# Side-chain edits in a minibinder for an Azospirillum BLUF protein

The target is a BLUF domain-containing protein from Azospirillum.

Target sequence: MLFIRTDAVASDQELEAPMFLSRLVYFSHPVPLGNADVTDILTKSYANNYLENLTGALFYNGSWFVQVLEGARDIVTQMFLKISADPRHTGVTLMEFGTAQQRLFAEWEMRYIGAGPLQEAIIRKYMPAGFDPTVIAESAAMVRLLRELADATPPDPSPRS

Starting binder sequence: MSSDDFKDLDLSFPRGIRTYEEMYEVLLEIYEKNLKKAEKEGKEEAIKFLKQLFSKMMLVLFN

Predicted starting complex, target first:
Amino acid sequence: MLFIRTDAVASDQELEAPMFLSRLVYFSHPVPLGNADVTDILTKSYANNYLENLTGALFYNGSWFVQVLEGARDIVTQMFLKISADPRHTGVTLMEFGTAQQRLFAEWEMRYIGAGPLQEAIIRKYMPAGFDPTVIAESAAMVRLLRELADATPPDPSPRS
Amino acid sequence: MSSDDFKDLDLSFPRGIRTYEEMYEVLLEIYEKNLKKAEKEGKEEAIKFLKQLFSKMMLVLFN
Repeated sequence: MLFIRTDAVASDQELEAPMFLSRLVYFSHPVPLGNADVTDILTKSYANNYLENLTGALFYNGSWFVQVLEGARDIVTQMFLKISADPRHTGVTLMEFGTAQQRLFAEWEMRYIGAGPLQEAIIRKYMPAGFDPTVIAESAAMVRLLRELADATPPDPSPRS
Repeated sequence: MSSDDFKDLDLSFPRGIRTYEEMYEVLLEIYEKNLKKAEKEGKEEAIKFLKQLFSKMMLVLFN
């Protein structure tokens, strides 16, 4: 079957100013996932973000998802409804959904944040028992932590130009 | 899945991709970088995961 969405890479989608820019931050518990499930989650997250002019980040350490989504208010709403209905995680907890003045992950369709040794060292500095989003009271603190974790392993210097 | 094999992967996708050629180059770059690292470190589950991920992405984004 031909991929119906391949034409969505067309340049006419390059710039749409959202009526209202919004940011959403949530965390959740993944159920036990096989490679096919993780592959599906990552592929759809990237494709949807690309197609819908979303930016953001995804943290995954095997026990927790934390995701930031930024874009048009109606699109972010619809995406979160789909995410919250996904049976591959439980305990979906919204930390923030509100108007944003600027994208905090503007360079990224998806900034992936794993929990490698550098991230674990940073996490243990703030949370000696390990990563636990339930003890982070403010979404702004969560986003600052995610950016620090991301910056610990700077992206490959071959960004698209 | 909670394997340590996935913790060091760099699966970030930059914004601003405009053409199929650019998308293909970005996907190959992400794939090859992570595959080399996983092979060097002998992380067989990460190798299997990377192959599945990029096969699916190629199917979804290209013919």

All structures and binding effects described here are computed predictions, and experiments might show otherwise.

## 1. K7R and L61F

The first mutant combines K7R and L61F, and the result is a large gain in predicted binding over the starting design. Binder Lys7 only grazes the target, whereas Arg7 rests against target Ala115, makes a backbone hydrogen bond with Gly116 and forms a salt bridge with Glu120. In the binder's third helix, Leu61 meets only target Tyr46, while the larger, aromatic Phe61 also reaches Ala47 and Tyr50. Either edit could account for the gain. Both are kept, and this mutant becomes the parent, the best design so far and the base for further edits.

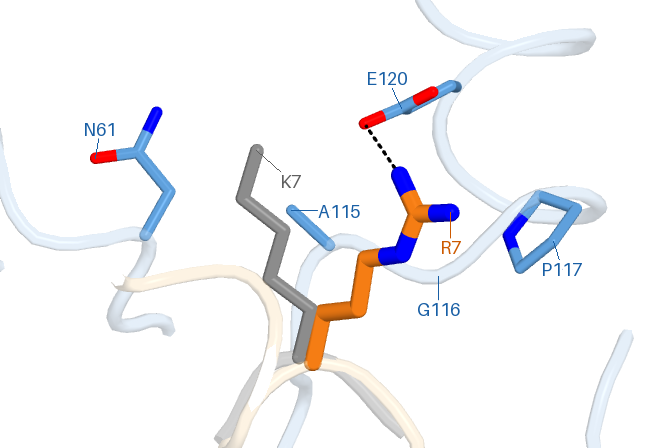
The K7R site, with the old side chain in gray, the new one in orange, and target residues including Ala115, Gly116 and Glu120 in blue. The close-ups each come from a single predicted structure, whose polar contacts are dashed; the text follows the consensus of the predictions, so the two can differ.

## 2. F49H

On this prediction, F49H would make binding weaker. Phe49, in the binder's third helix, lies against target Asn35, Val38 and Leu42. Histidine gains a hydrogen bond to Asn35 but leaves both aliphatic residues, and binder Lys56 loses its salt bridge to target Asp40. A polar ring seems a poor substitute on this partly hydrophobic patch, and Phe49 stays.

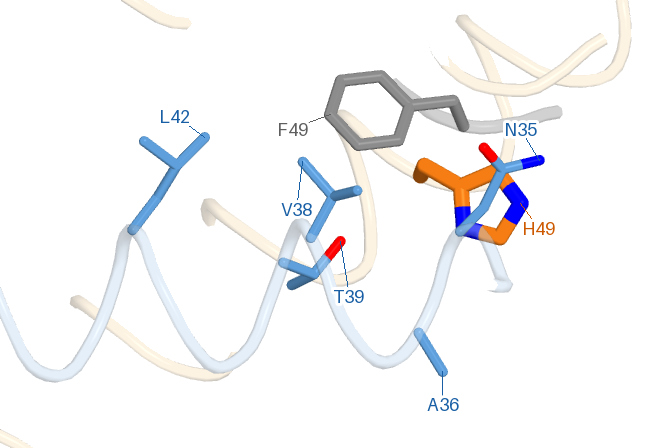
F49H beside target Asn35, Val38, Thr39 and Leu42.

## 3. L9V and R15G

With L9V and R15G, the binder is predicted to grip the target far worse. In the parent's loop, Leu9 merely brushes target Tyr112, but Arg15 hydrogen-bonds to target Asn53 and the backbone of Ala106 and Glu107, while lying against Thr55, Trp108 and their neighbours. The mutant cannot be placed reliably on the target. Trading that long side chain for a flexible glycine is the likelier cause, although the edits are not tested apart. Neither is kept.

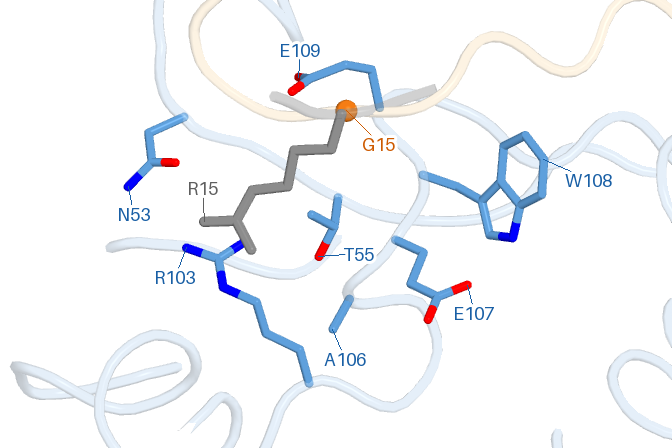
R15G laid onto the parent's pose, with target Asn53, Thr55, Glu107 and Trp108.

## 4. D10Y and L11Y

Together, D10Y and L11Y make modelled binding much weaker. In the parent's loop, Asp10 hydrogen-bonds to the backbone of target Asp156, and Leu11 touches target Tyr112 while its backbone bonds to Tyr46. No dependable arrangement emerges for the mutant. Adjacent bulky rings may crowd the loop, but the parent's contacts cannot establish this. The parent stands.

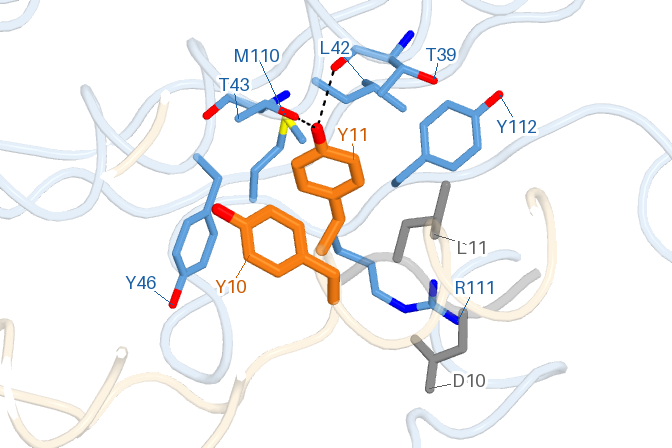
D10Y and L11Y near target Leu42, Tyr46, Arg111 and Tyr112.

## 5. L53Y

With L53Y, the binder's predicted hold on the target loosens greatly. Leu53, in the binder's third helix, sits against target Thr39 and Leu42; tyrosine keeps both and adds Thr43. The local contacts therefore do not explain the loss. The larger ring may displace the binder, since its Leu11 loses the backbone bond to target Tyr46 and its Phe13 no longer rests on target Glu109. Leucine is retained.

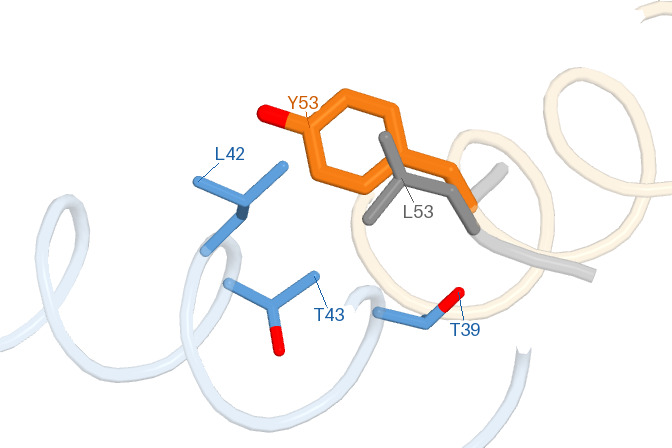
L53Y with target Thr39, Leu42 and Thr43.

## 6. K33E

Binding is next computed for K33E, and the result is a loss relative to the parent. Lys33, in the binder's second helix, hydrogen-bonds to the backbone of target Asp156, whereas glutamate finds no lasting partner. A carboxylate cannot donate a hydrogen bond as lysine does, which plausibly accounts for the difference. The edit is dropped.

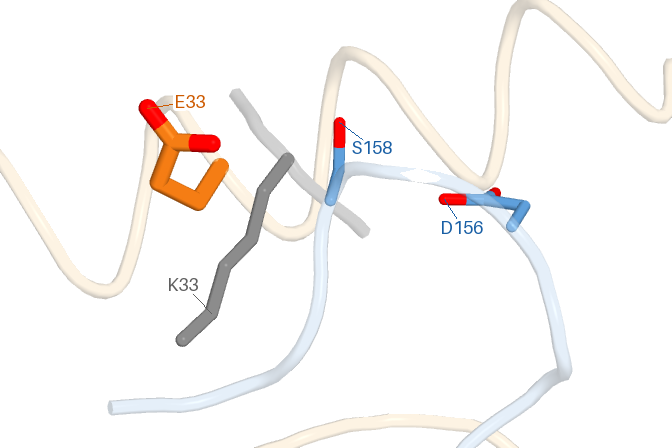
K33E near target Asp156 and Ser158.

## 7. P14A and K56L

P14A with K56L would, on this prediction, make binding far weaker. In the parent, loop residue Pro14 lies against target Trp108, and third-helix Lys56 contacts target Thr39 and Thr43 while pairing with Asp40. The mutant's position on the target is uncertain. Alanine probably relaxes the loop and leucine cannot form a salt bridge, so either could be responsible. Both are discarded.

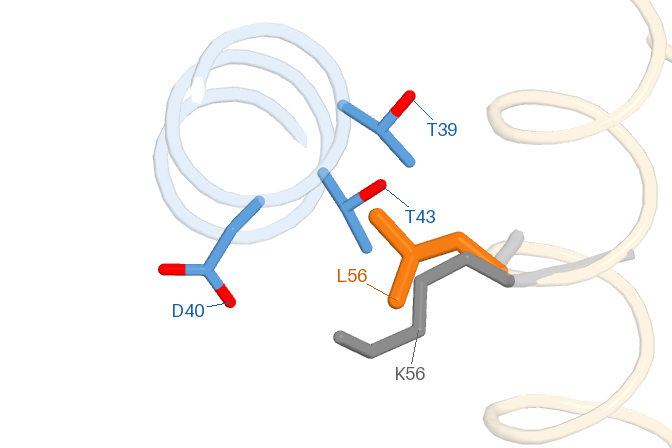
K56L laid onto the parent's pose, with target Thr39, Asp40 and Thr43.

## 8. F61Y

With F61Y, the binder is expected to grip the target much less well. Binder Phe61 lies against target Tyr46, Ala47 and Tyr50. Tyrosine hydrogen-bonds to the backbone of Tyr46 and Ala47 and touches target Phe3, but gives up the packing against both target tyrosines. The salt bridge from binder Lys56 to target Asp40 also disappears. Satisfying the added hydroxyl appears to cost more than its bonds return, and Phe61 remains.

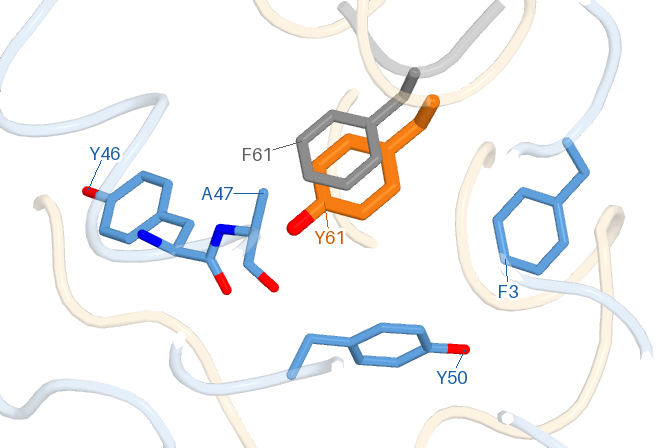
F61Y among target Phe3, Tyr46, Ala47 and Tyr50.

## 9. Q52E

Q52E makes predicted binding stronger. Gln52, in the binder's third helix, only skims target Asn35, Ala36 and Thr39, while glutamate settles against Ala36 and Thr39 and hydrogen-bonds to the latter. One turn along, binder Lys56 gains hydrogen bonds to target Thr39 and the Ala36 backbone. The new negative charge may help to orient that lysine. This mutant becomes the parent.

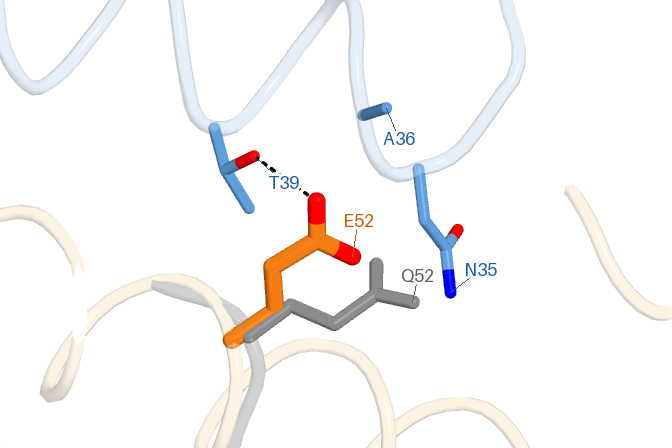
Q52E beside target Asn35, Ala36 and Thr39.

## 10. L11M and K56Q

With L11M and K56Q, the modelled hold on the target loosens sharply. Binder Met11 keeps leucine's contact with target Tyr112 and adds Leu42, but loses the backbone bond to Tyr46. Binder Gln56, shorter than lysine and uncharged, forfeits the hydrogen bonds to target Ala36 and Thr39 and scarcely reaches the surface. Both sites lose polar contacts, so either may contribute, and neither edit is adopted.

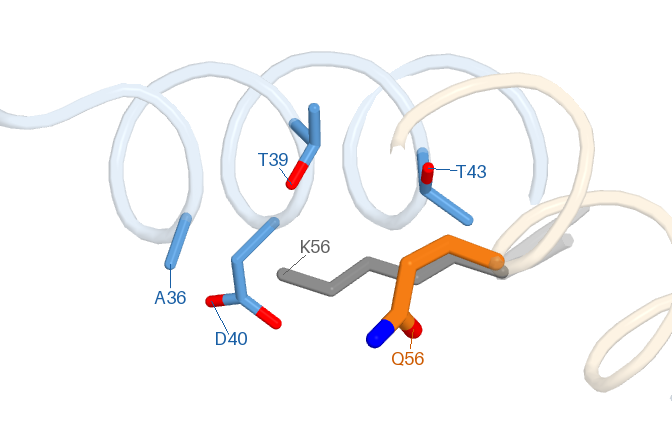
K56Q with target Ala36, Thr39, Asp40 and Thr43.

## 11. F61Q

For the F61Q mutant, computed binding shows a large loss relative to the parent. Glutamine keeps none of the ring's contacts with target Tyr46, Ala47 and Tyr50. Binder Ile17 and Met23 also lose their contacts with Tyr50, although binder Phe62 now meets it. This suggests that Phe61 helps to seat its neighbours as well as covering the patch itself. The parent is unchanged.

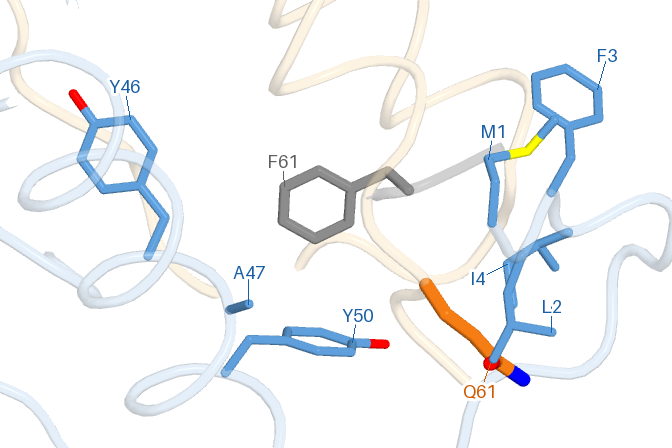
F61Q near target Phe3, Tyr46, Ala47 and Tyr50.

## 12. F6I and F61I

On this prediction, F6I and F61I would weaken binding greatly. In the binder's first helix, Phe6 touches target Val38 and Tyr60, while isoleucine reaches only Tyr60. Binder Ile61 makes just glancing contact with target Tyr46 and the target's N-terminus, leaving Ala47 and Tyr50. Although the effects cannot be separated, the result fits the idea that position 61 needs a ring's reach as well as hydrophobicity. Both phenylalanines stay.

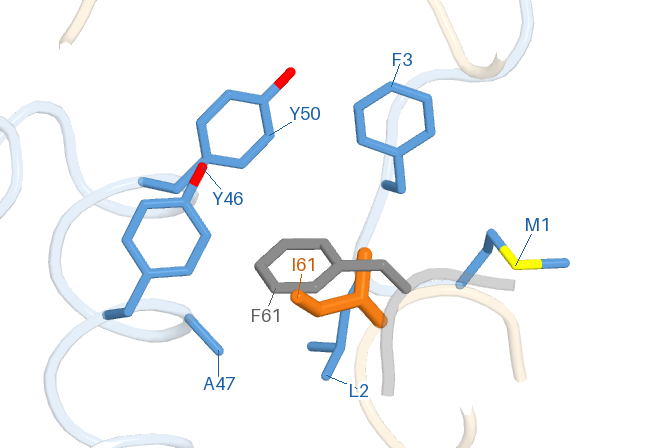
F61I with target Met1, Leu2, Phe3, Tyr46, Ala47 and Tyr50.

## 13. L11P and K56E

With L11P and K56E, the binder's predicted grip is far poorer. Binder Pro11 preserves leucine's contacts with target Tyr46 and Tyr112. Binder Glu56, however, loses the hydrogen bonds to target Ala36 and Thr39 and brings a negative charge close to Asp40. Repulsion is a plausible cause, though proline may also strain the loop, where binder Ile17 loses its bond to target Tyr50. Neither edit is carried forward.

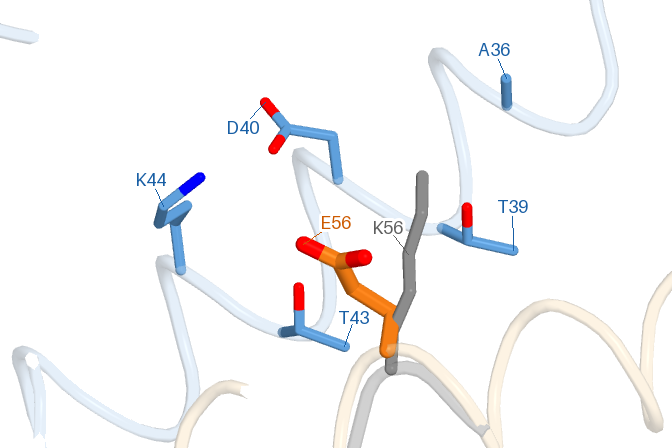
K56E beside target Thr39, Asp40, Thr43 and Lys44.

## 14. L27I and V60T

L27I and V60T together strengthen modelled binding. Position 27, in the binder's second helix, has no persistent target contact as either leucine or isoleucine. In its third helix, Thr60 rests against target Thr43 as the similarly shaped valine does, while binder Phe61 loses touch with target Tyr50. These contacts do not explain the gain. Both edits pass into the new parent.

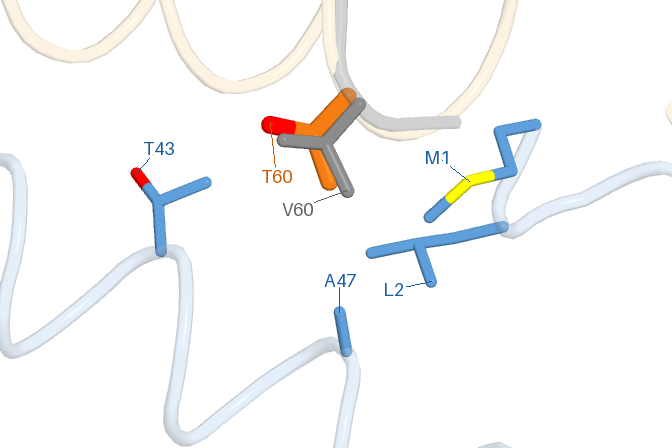
V60T near target Met1, Leu2, Thr43 and Ala47.

## 15. P14R and Y20F

With P14R and Y20F, the binder's hold is expected to loosen greatly. In the parent, Pro14 meets target Trp108, and second-helix Tyr20 meets target Phe3. The mutant has no well-defined bound position. This is the second large loss involving Pro14, which hints that its rigid ring matters, but another edit accompanies it each time. The parent is retained.

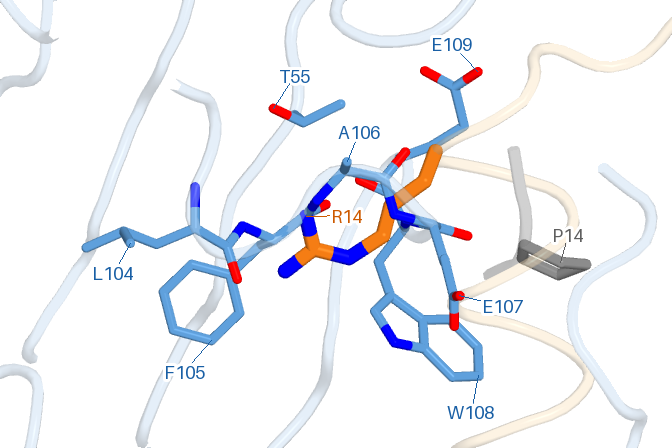
P14R laid onto the parent's pose, with target Glu107, Trp108 and Glu109.

## 16. R7D and I17A

Binding is computed for R7D with I17A, and the result is a gain over the parent. Binder Arg7 contacts target Ala115 and the Gly116 backbone, whereas Asp7 lies against Gly116 and Pro117. In the binder's loop, Ala17 keeps isoleucine's backbone bond to target Tyr50, and binder Phe61 regains contact with that residue. Neither edit can be credited alone, but a positive charge at position 7 and a large side chain at 17 both appear dispensable. This mutant becomes the parent.

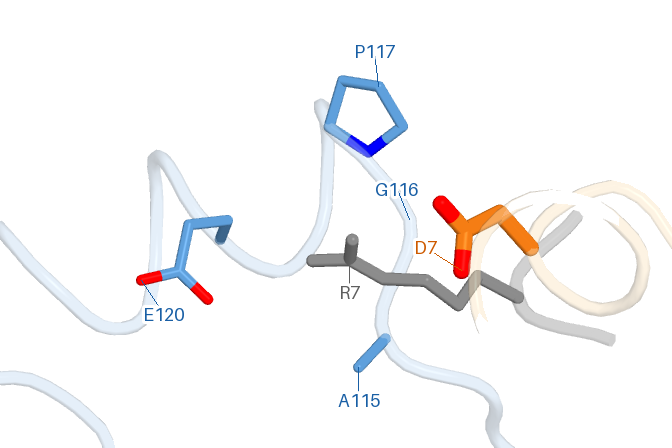
R7D with target Ala115, Gly116, Pro117 and Glu120.

## 17. L9K and E45F

On this prediction, L9K and E45F would make binding much weaker. The parent's Leu9 only brushes target Tyr112, and its third-helix Glu45 is equally marginal at target Asn35. The mutant cannot be positioned with confidence, and such faint contacts leave the loss unexplained. Neither edit is kept.

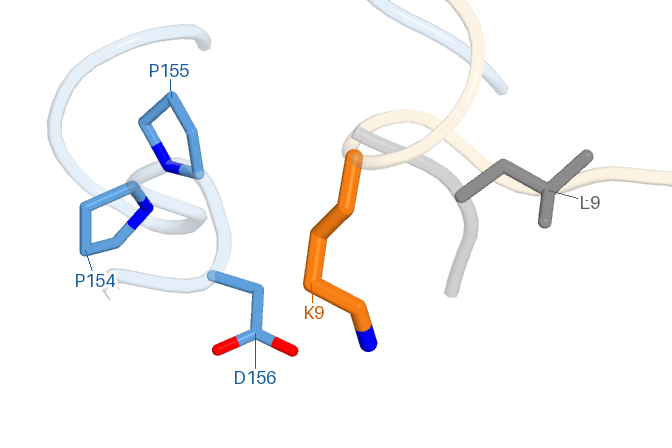
L9K near target Pro154, Pro155 and Asp156.

## The resulting design and the target's preferences

The best design overall is mutant 16, which differs from the start by K7D, I17A, L27I, Q52E, V60T and L61F and is predicted to bind far better.

Final binder sequence: MSSDDFDDLDLSFPRGARTYEEMYEVILEIYEKNLKKAEKEGKEEAIKFLKELFSKMMLTFFN

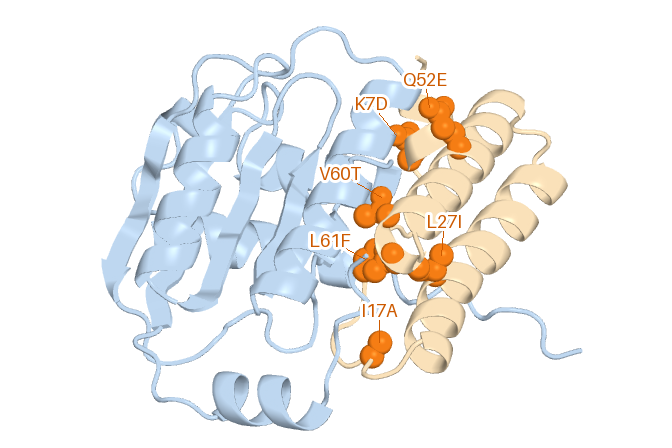
The final complex, with the target in pale blue, the binder in pale orange, and side chains that differ from the start as orange spheres.

The predictions favor a binder that engages two main surfaces. On the first, its third helix follows the target helix from Asn35 to Tyr50. Binder position 49 does better with phenylalanine than histidine, and 53 with leucine than tyrosine. Position 61 favors phenylalanine, whose nonpolar ring sits among target Phe3, Tyr46, Ala47 and Tyr50; tyrosine or glutamine alone causes a large predicted loss. Binder Glu52 and Lys56 supply hydrogen bonds around target Thr39, and an acid at 56, close to target Asp40, is probably best avoided.

On the second, the binder's loop from Leu11 to Arg15 runs along target Ala106 to Tyr112, with backbone hydrogen bonds, Pro14 against target Trp108, and Arg15 reaching target Asn53. Every mutant that alters binder Leu9, Leu11, Pro14, Arg15 or Lys56 fares much worse, though always with a second edit present. The predictions thus favor keeping that loop and lysine intact, preserving the size and nonpolar character of positions 49, 53 and 61, and exploring changes at the more tolerant positions 7, 17, 27 and 60.